The target is an NlpE C-terminal OB domain-containing protein from Acinetobacter, possibly a single domain of it, and the binder is a 126-residue nanobody.

Target sequence: MMDTPDTANALDWVGTYQGVLPCHDCSGIDTELELTLDHHFVLKQKILGKSNNNYVNEVKGSFQFLNGSDQMIQLDSSGDSRIYYIGAQFIEMRGDKGQVLDQPESNFKLTKSLE

Starting nanobody: QVQLVESGGGLVQAGDSLRLSCAASGRTESTYAMAWFRQAPGKEREFVAAIQLYSGSTYYADSVRGRFTISKDNAKNTVNLRMNSLKSEDTAIYYCAAPSIALSSLVPSREAYVYWGQGTQVTVSS

Modelled complex:
């Protein structure tokens, strides 16, 4: 019986990822994304350094792996259908076709928290 | 790095229809959503409608639901607001807005939007 690579690696992506994502007219978007084994997410975002900067957004929903990939996920519409790449101990926000967002010196990676 | 330009405002009579357009230019791959806000004289800027550009999901303020329709034109990189059955209370400056690319949900709060156009005046006479 042959194990599929997807089954053997499923637990590497479960967890919480955190970072400050780029923002043009603010200091950044403090972002926490939790992925759970049942393919749900919890996304928390706070806009930093803007007037009335107590804005906090929390969104919950589901996600799916794209096209048989175990490294690309897409959030449902509650998460704006955003695509993320799953790397080793990080995830990276991607464009609507899965492409790396092309901004010099910009970092769209969220680092996995220890738990 | 994104520029937003509104057009289509004007003077109309109550009951008329009007169509606003918002053209985006610059690094438009950074815009995953667009919204309309409006500001009447002496009032705070208020949410009107928003659209997620990839999913097509739409949101409306209660005061305009059923009368206004937000839509996108992918070929022209524009978002439109069709306003039917206009009332005098719809008189305002209408602003097009877009959130930061890093923000992953549409919200009616002005604080979520970081790119703004200069606005277009809509005046509805009775």

The site spans strand residues of the target, including I29, Q45 and N57, and loops carrying H24, D25, Y55, D80, R82 and D96. The nanobody meets it mainly through CDR3, with help from CDR1 and CDR2. Numbering is sequential along each chain and follows no antibody scheme, and every substitution is in the binder. All structures and binding effects here are computed, and none is measured.

The first variant is Y32F+Y113F, which removes a hydroxyl from each of two rings. In the starting design, Y32 in CDR1 rests against target R82, and Y113 in CDR3 grazes target K50. The paired change decreases the binder's predicted affinity for the target. The variant has no reliable modelled pose, so contacts cannot explain the loss or assign it to either substitution. The starting design remains the running best.

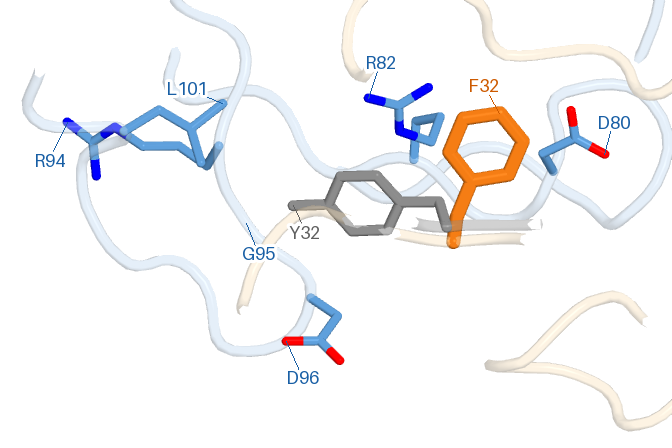
Y32F near target D80, R82 and D96, with the old side chain in gray, the new one in orange and target residues in blue. These views use one predicted model apiece and draw its polar contacts as dashes; the text counts only contacts that most of the models share.

S100T adds a methyl group to a CDR3 serine that lightly touches target P22, C23, I29 and R82. For this mutant, predicted target binding is diminished. The binder cannot be placed with confidence. One possibility is that a side chain branching so near the backbone fits poorly beside this target loop. The substitution is dropped.

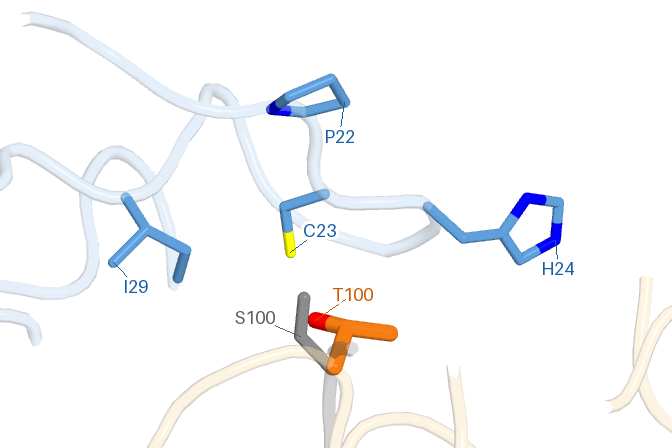
S100T, overlaid on the earlier design's pose, beside target P22, C23, H24 and I29.

V114S replaces a CDR3 valine that lies against target D25. Computed affinity after the substitution is improved. S114 now hydrogen bonds to that aspartate, and a hydroxyl probably suits the carboxylate better than a hydrocarbon does. Elsewhere, binder R27 gains contact with target Q103, binder Y54 hydrogen bonds to target D96, and the backbone of binder Y113 bonds to target K50. This variant becomes the running best.

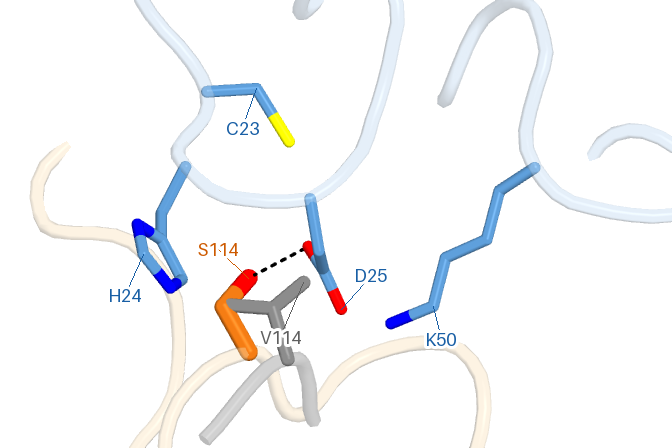
V114S with target C23, H24, D25 and K50.

Next is E29F+S100D. E29 in CDR1 only brushes target D96, Q99 and L101, while S100 sits loosely by target P22, C23, H24, I29 and R82. Together the changes increase predicted affinity. F29 finds no lasting partner, but D100 settles against target C23 and H24 and hydrogen bonds to the H24 backbone, despite the like charge of target D25 nearby. Binder S104 gains a bond to target N57, and some packing is lost elsewhere. The bond from D100 is a plausible cause, though removing E29's negative charge near target D96 could also help. Both substitutions are carried forward.

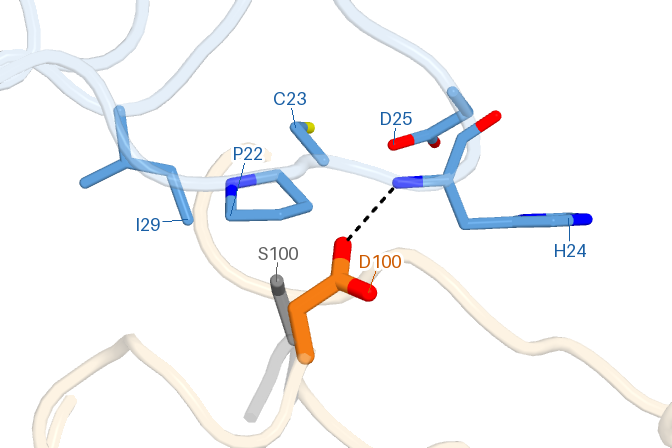
S100D beside target P22, C23, H24, D25 and I29.

D100I+A102F puts two bulky hydrophobic side chains into CDR3. D100 holds the target loop at C23 and H24, and A102 touches target L21 while its backbone bonds to target Q45. Modelled binding of the double mutant is greatly diminished. No dependable pose emerges. Isoleucine cannot make aspartate's side-chain hydrogen bond, and phenylalanine may be too large for alanine's space, but the two effects are not separated here. Neither substitution is kept.

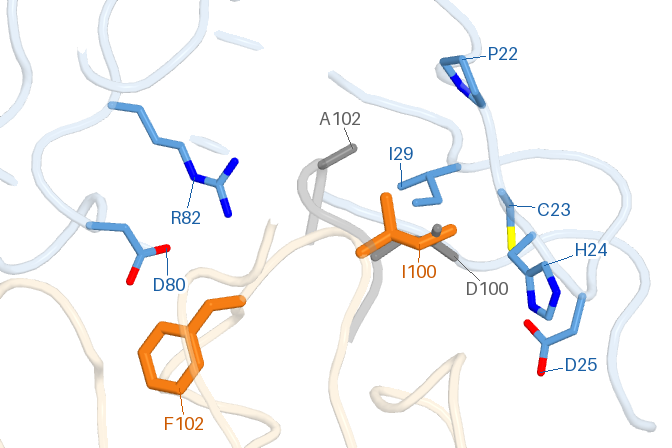
D100I+A102F, overlaid on the earlier design's pose, with target C23, H24, D25, I29, D80 and R82.

Q52K changes a CDR2 glutamine that hydrogen bonds to target D80. Predicted affinity after Q52K is improved. The lysine forms a salt bridge with the same aspartate, and binder S104 switches its hydrogen bond from target N57 to target D80. Giving this acidic loop residue a positive partner in place of a neutral one is the likely source of the gain. K52 joins the running best.

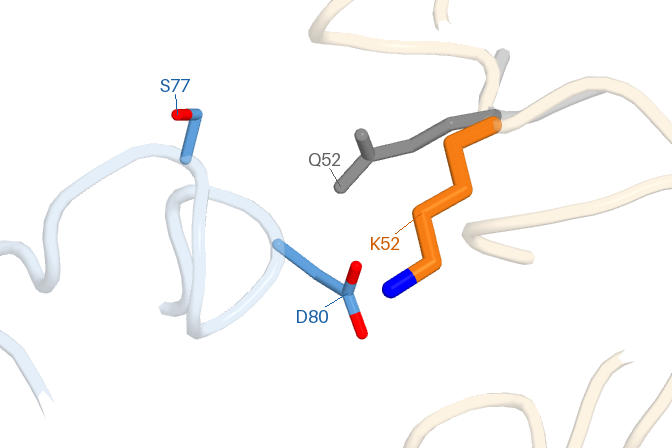
Q52K with target S77 and D80.

D100G removes the side chain that lies against target C23 and H24, bonds to the H24 backbone and sits close to the negative charge of target D25. The change sharply decreases the binder's expected affinity. The pose becomes uncertain. Any relief from charge repulsion seems to be outweighed by the loss of aspartate's contacts, or by the flexibility glycine adds to CDR3. D100 stays.

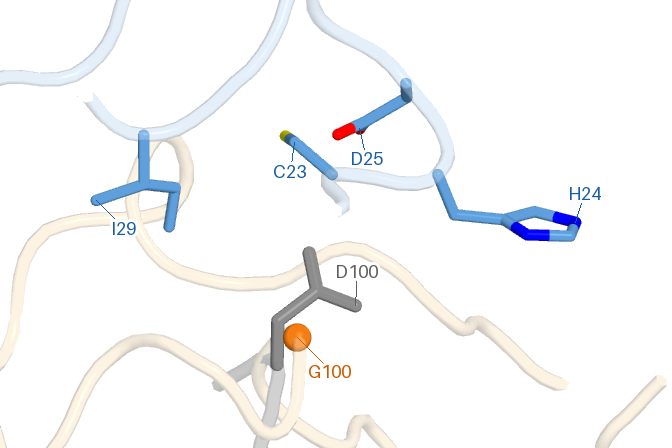
D100G near target C23, H24, D25 and I29.

S114F puts an aromatic ring where serine hydrogen bonds to target D25. In this mutant, predicted binding is strongly diminished. There is no trustworthy pose to inspect, but serine has now outperformed both valine and phenylalanine, which suggests that the spot beside target D25 suits a small polar group. The running best keeps S114.

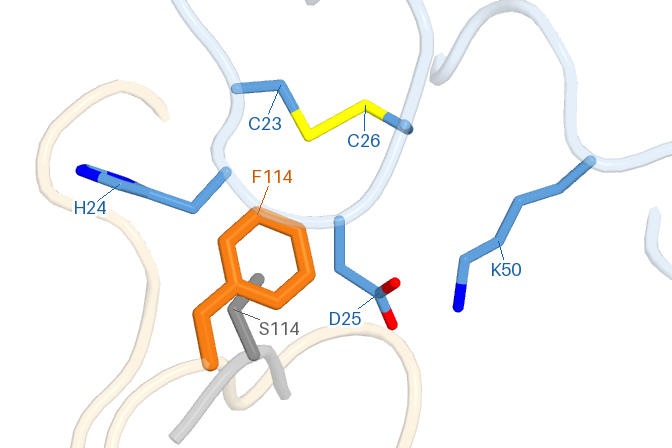
S114F with target C23, H24, D25, C26 and K50.

Y113K replaces the tyrosine whose backbone hydrogen bonds to target K50. Computed affinity after this substitution is much reduced, and the binder has no well-defined placement. Lysine could make the same backbone bond, so that contact alone does not explain the result. The ring may support the shape of CDR3, or a positive charge may be unwelcome near target K50. The variant is set aside.

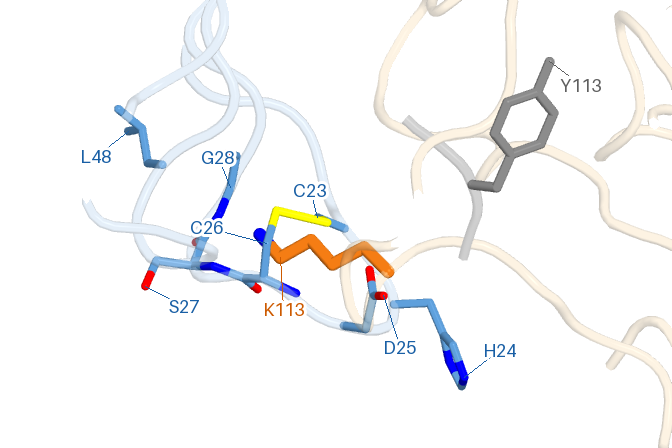
Y113K, overlaid on the earlier design's pose, with target residues C23 through G28 and L48.

A102M lengthens an alanine that, in the running best, nestles against target L21 and M93 and bonds through its backbone to target Q45. The change greatly decreases predicted affinity. No convincing pose is found. Although the neighbors are hydrophobic, there is probably too little room for methionine, a reading that also fits the earlier variant containing A102F. Alanine is retained.

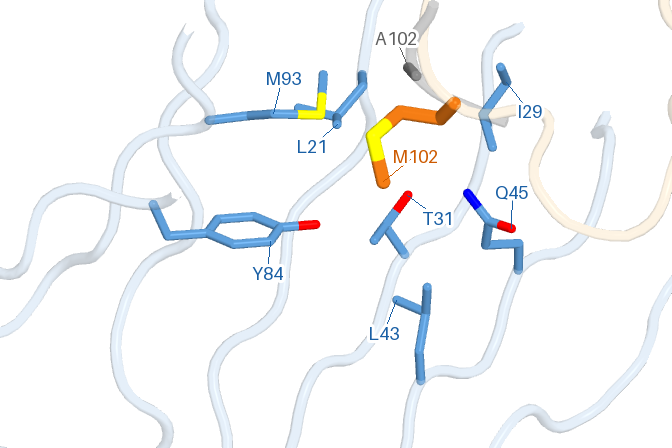
A102M among target L21, I29, L43, Q45 and M93.

In Y32F+S105R, the original tyrosine lies against target D80 and R82, and the original CDR3 serine makes only glancing contact with target D80. The mutant's modelled binding is greatly diminished. F32 keeps both of its packing partners, and R105 reaches target N57 and V59. Binder S104 gains a bond to target Q45, but binder Y54 loses its bond to target D96, and binder D100 and I101 lose packing with target H24 and M93, respectively. The bulky arginine may unsettle CDR3, though its effect is not isolated. The running best is unchanged.

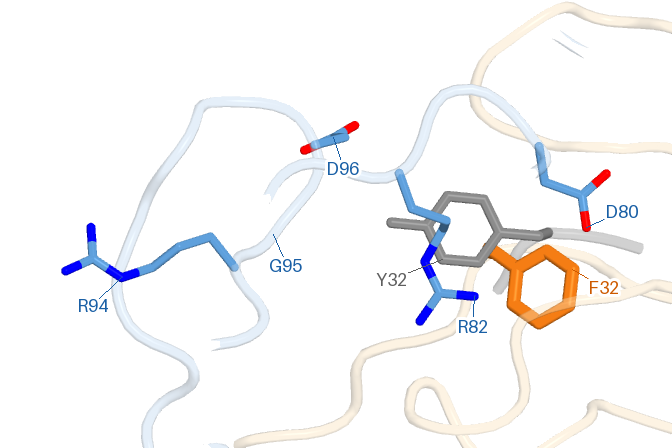
Y32F with target D80, R82, R94, G95 and D96.

S109P+Y113F alters two CDR3 residues: S109 leans on target Y55, and Y113 bonds through its backbone to target K50. Predicted affinity after the pair is improved. Both contacts persist, but the pose shifts. Binder Y32 gains contact with target S81 and hydrogen bonds to the backbone of target I83 and R94, while binder Y54 leaves target D96 and binder D100 leaves target C23. Proline may stiffen the loop in a useful shape, and phenylalanine preserves the ring that lysine lacked, but neither can take sole credit. This variant is the new running best.

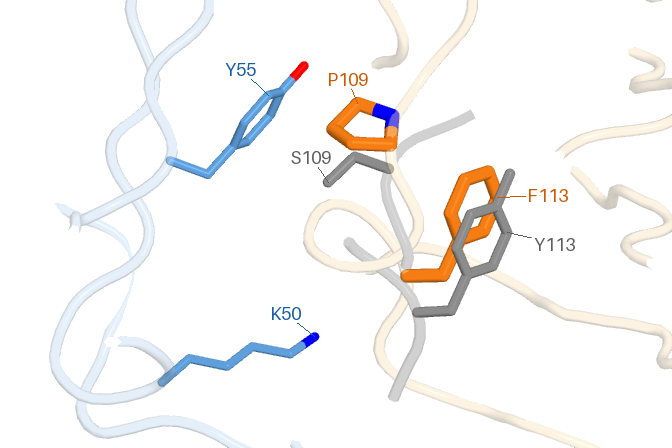
S109P+Y113F with target K50 and Y55.

S55Y+S104A replaces two serines. S55 in CDR2 hydrogen bonds to target S77, and S104 in CDR3 now just skims target Y55, N57 and V59. The combined change steeply decreases expected affinity. The pose moves again, with the new tyrosine lying against target S77 and S81 and bonding to the latter. A104 touches target R82 and makes backbone bonds to target Q45 and N57. However, binder Y32 loses its contact with target S81 and its bonds to the backbone of target I83 and G95. The new contacts apparently do not repay that disruption, and both serines stay.

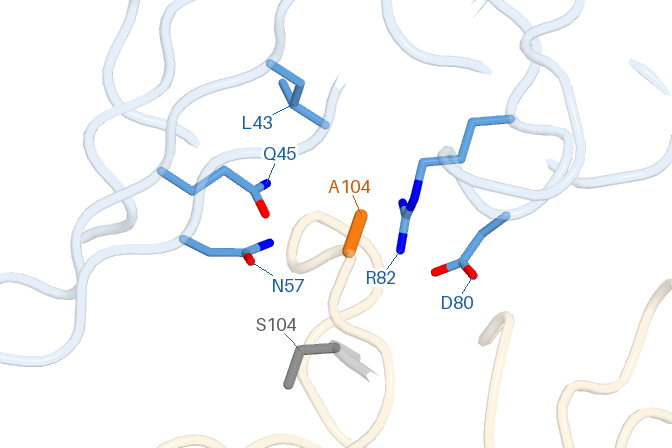
S104A, with the old binder overlaid on the new pose, near target L43, Q45, N57, D80 and R82.

Y32F+I101V trims two side chains. Y32 contacts target D80, S81, R82 and D96 and bonds to the backbone of target I83, R94 and G95. Binder I101 sits against target I29, Q45, I47 and Y55, with a backbone bond to target R82. Predicted binding of this mutant is enhanced. F32 gives up the hydrogen bonds but extends its packing to target I83 and G95, while V101 loses only target Y55. Slightly smaller side chains may seat more comfortably in this pose. Y32F also appeared in two variants that fared worse, so either its effect depends on context or the accompanying substitutions decide the outcome. Both changes enter the running best.

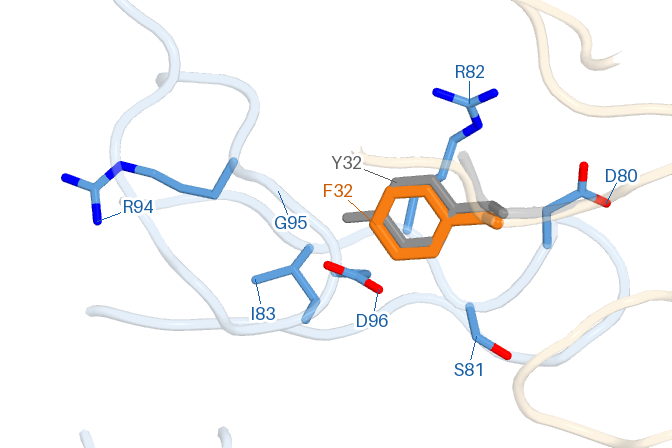
Y32F among target D80, S81, R82, I83, G95 and D96.

F32L puts an aliphatic side chain in place of the ring that touches target D80 through I83, G95 and D96. Computed affinity after F32L is reduced. Leucine reaches only target D80 and R82, and binder S30 loses its hydrogen bonds to target D96, although binder F29 gains contact with target L101. A broad, flat ring seems better able to span the two target loops. F32 is retained.

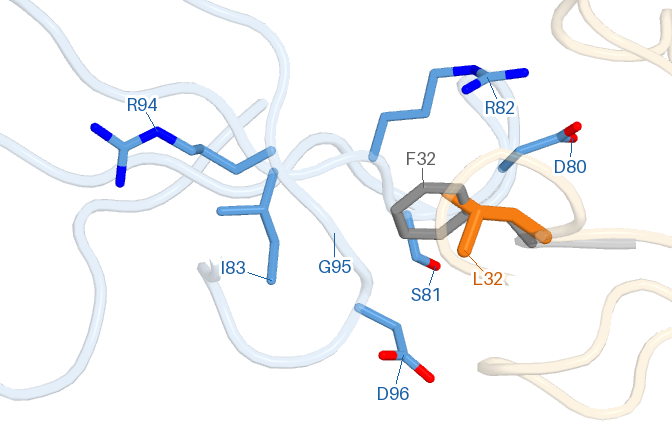
F32L with target D80, S81, R82, I83, G95 and D96.

L103Y enlarges a CDR3 residue whose backbone hydrogen bonds to target D80. The change greatly decreases the binder's predicted affinity. In a shifted pose, Y103 lies against target I29, Q45, I47 and N57 and bonds through its backbone to target R82, largely the role that binder V101 had. Binder S30 loses its bonds to target D96, and binder F32 loses contact with target S81. The tyrosine probably displaces CDR3 at the expense of the CDR1 contacts. The substitution is not kept.

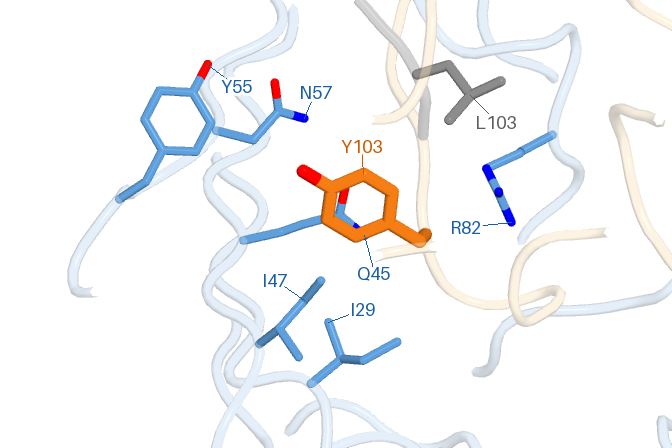
L103Y, with the old binder overlaid on the new pose, beside target I29, Q45, I47, Y55, N57 and R82.

The best design overall is E29F+Y32F+Q52K+S100D+I101V+S109P+Y113F+V114S. Its predicted binding is far better than that of the starting nanobody, and its interface is modelled with confidence.

Final nanobody: QVQLVESGGGLVQAGDSLRLSCAASGRTFSTFAMAWFRQAPGKEREFVAAIKLYSGSTYYADSVRGRFTISKDNAKNTVNLRMNSLKSEDTAIYYCAAPDVALSSLVPPREAFSYWGQGTQVTVSS

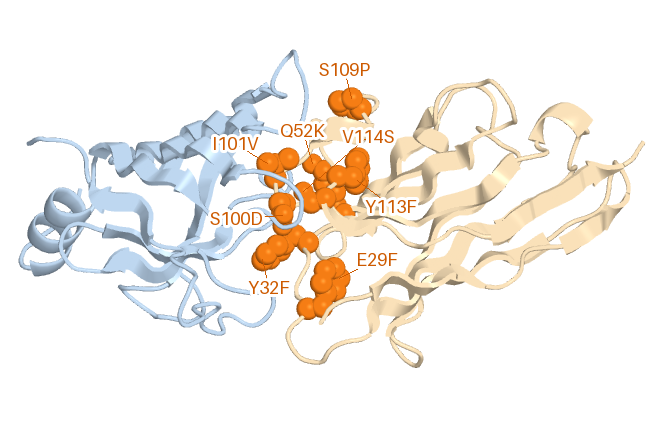
The whole final complex, with the target in pale blue, the binder in pale orange and side chains that differ from the start as orange spheres.

Against this target, the predictions favor a binder that offers polar partners to the acidic loops. The clearest cases, each supported by a single substitution, are lysine at binder position 52 for target D80 and serine at 114 for target D25. Binder S30 and Y54 also hydrogen bond to target D96. An aromatic ring is favored at binder position 32, between the target loops bearing R82 and D96.

In CDR3, the predictions favor aspartate at 100 to bond with the backbone of target H24, and a compact hydrophobic residue at 101 against target I29, Q45 and I47. Binder A102 and L103 are best left in place, supplying backbone bonds to target Q45, N57 and D80. Proline at 109, against target Y55, is favored together with an aromatic residue at 113. The changes to avoid are threonine or glycine at 100, added bulk at 102 or 103, lysine at 113, hydrophobic residues at 114 and leucine at 32. Large residues at binder positions 55 and 105 are also suspect, though each appears only in a paired change. Extra local contacts bring no predicted benefit in those variants, where established ones elsewhere in the interface are lost.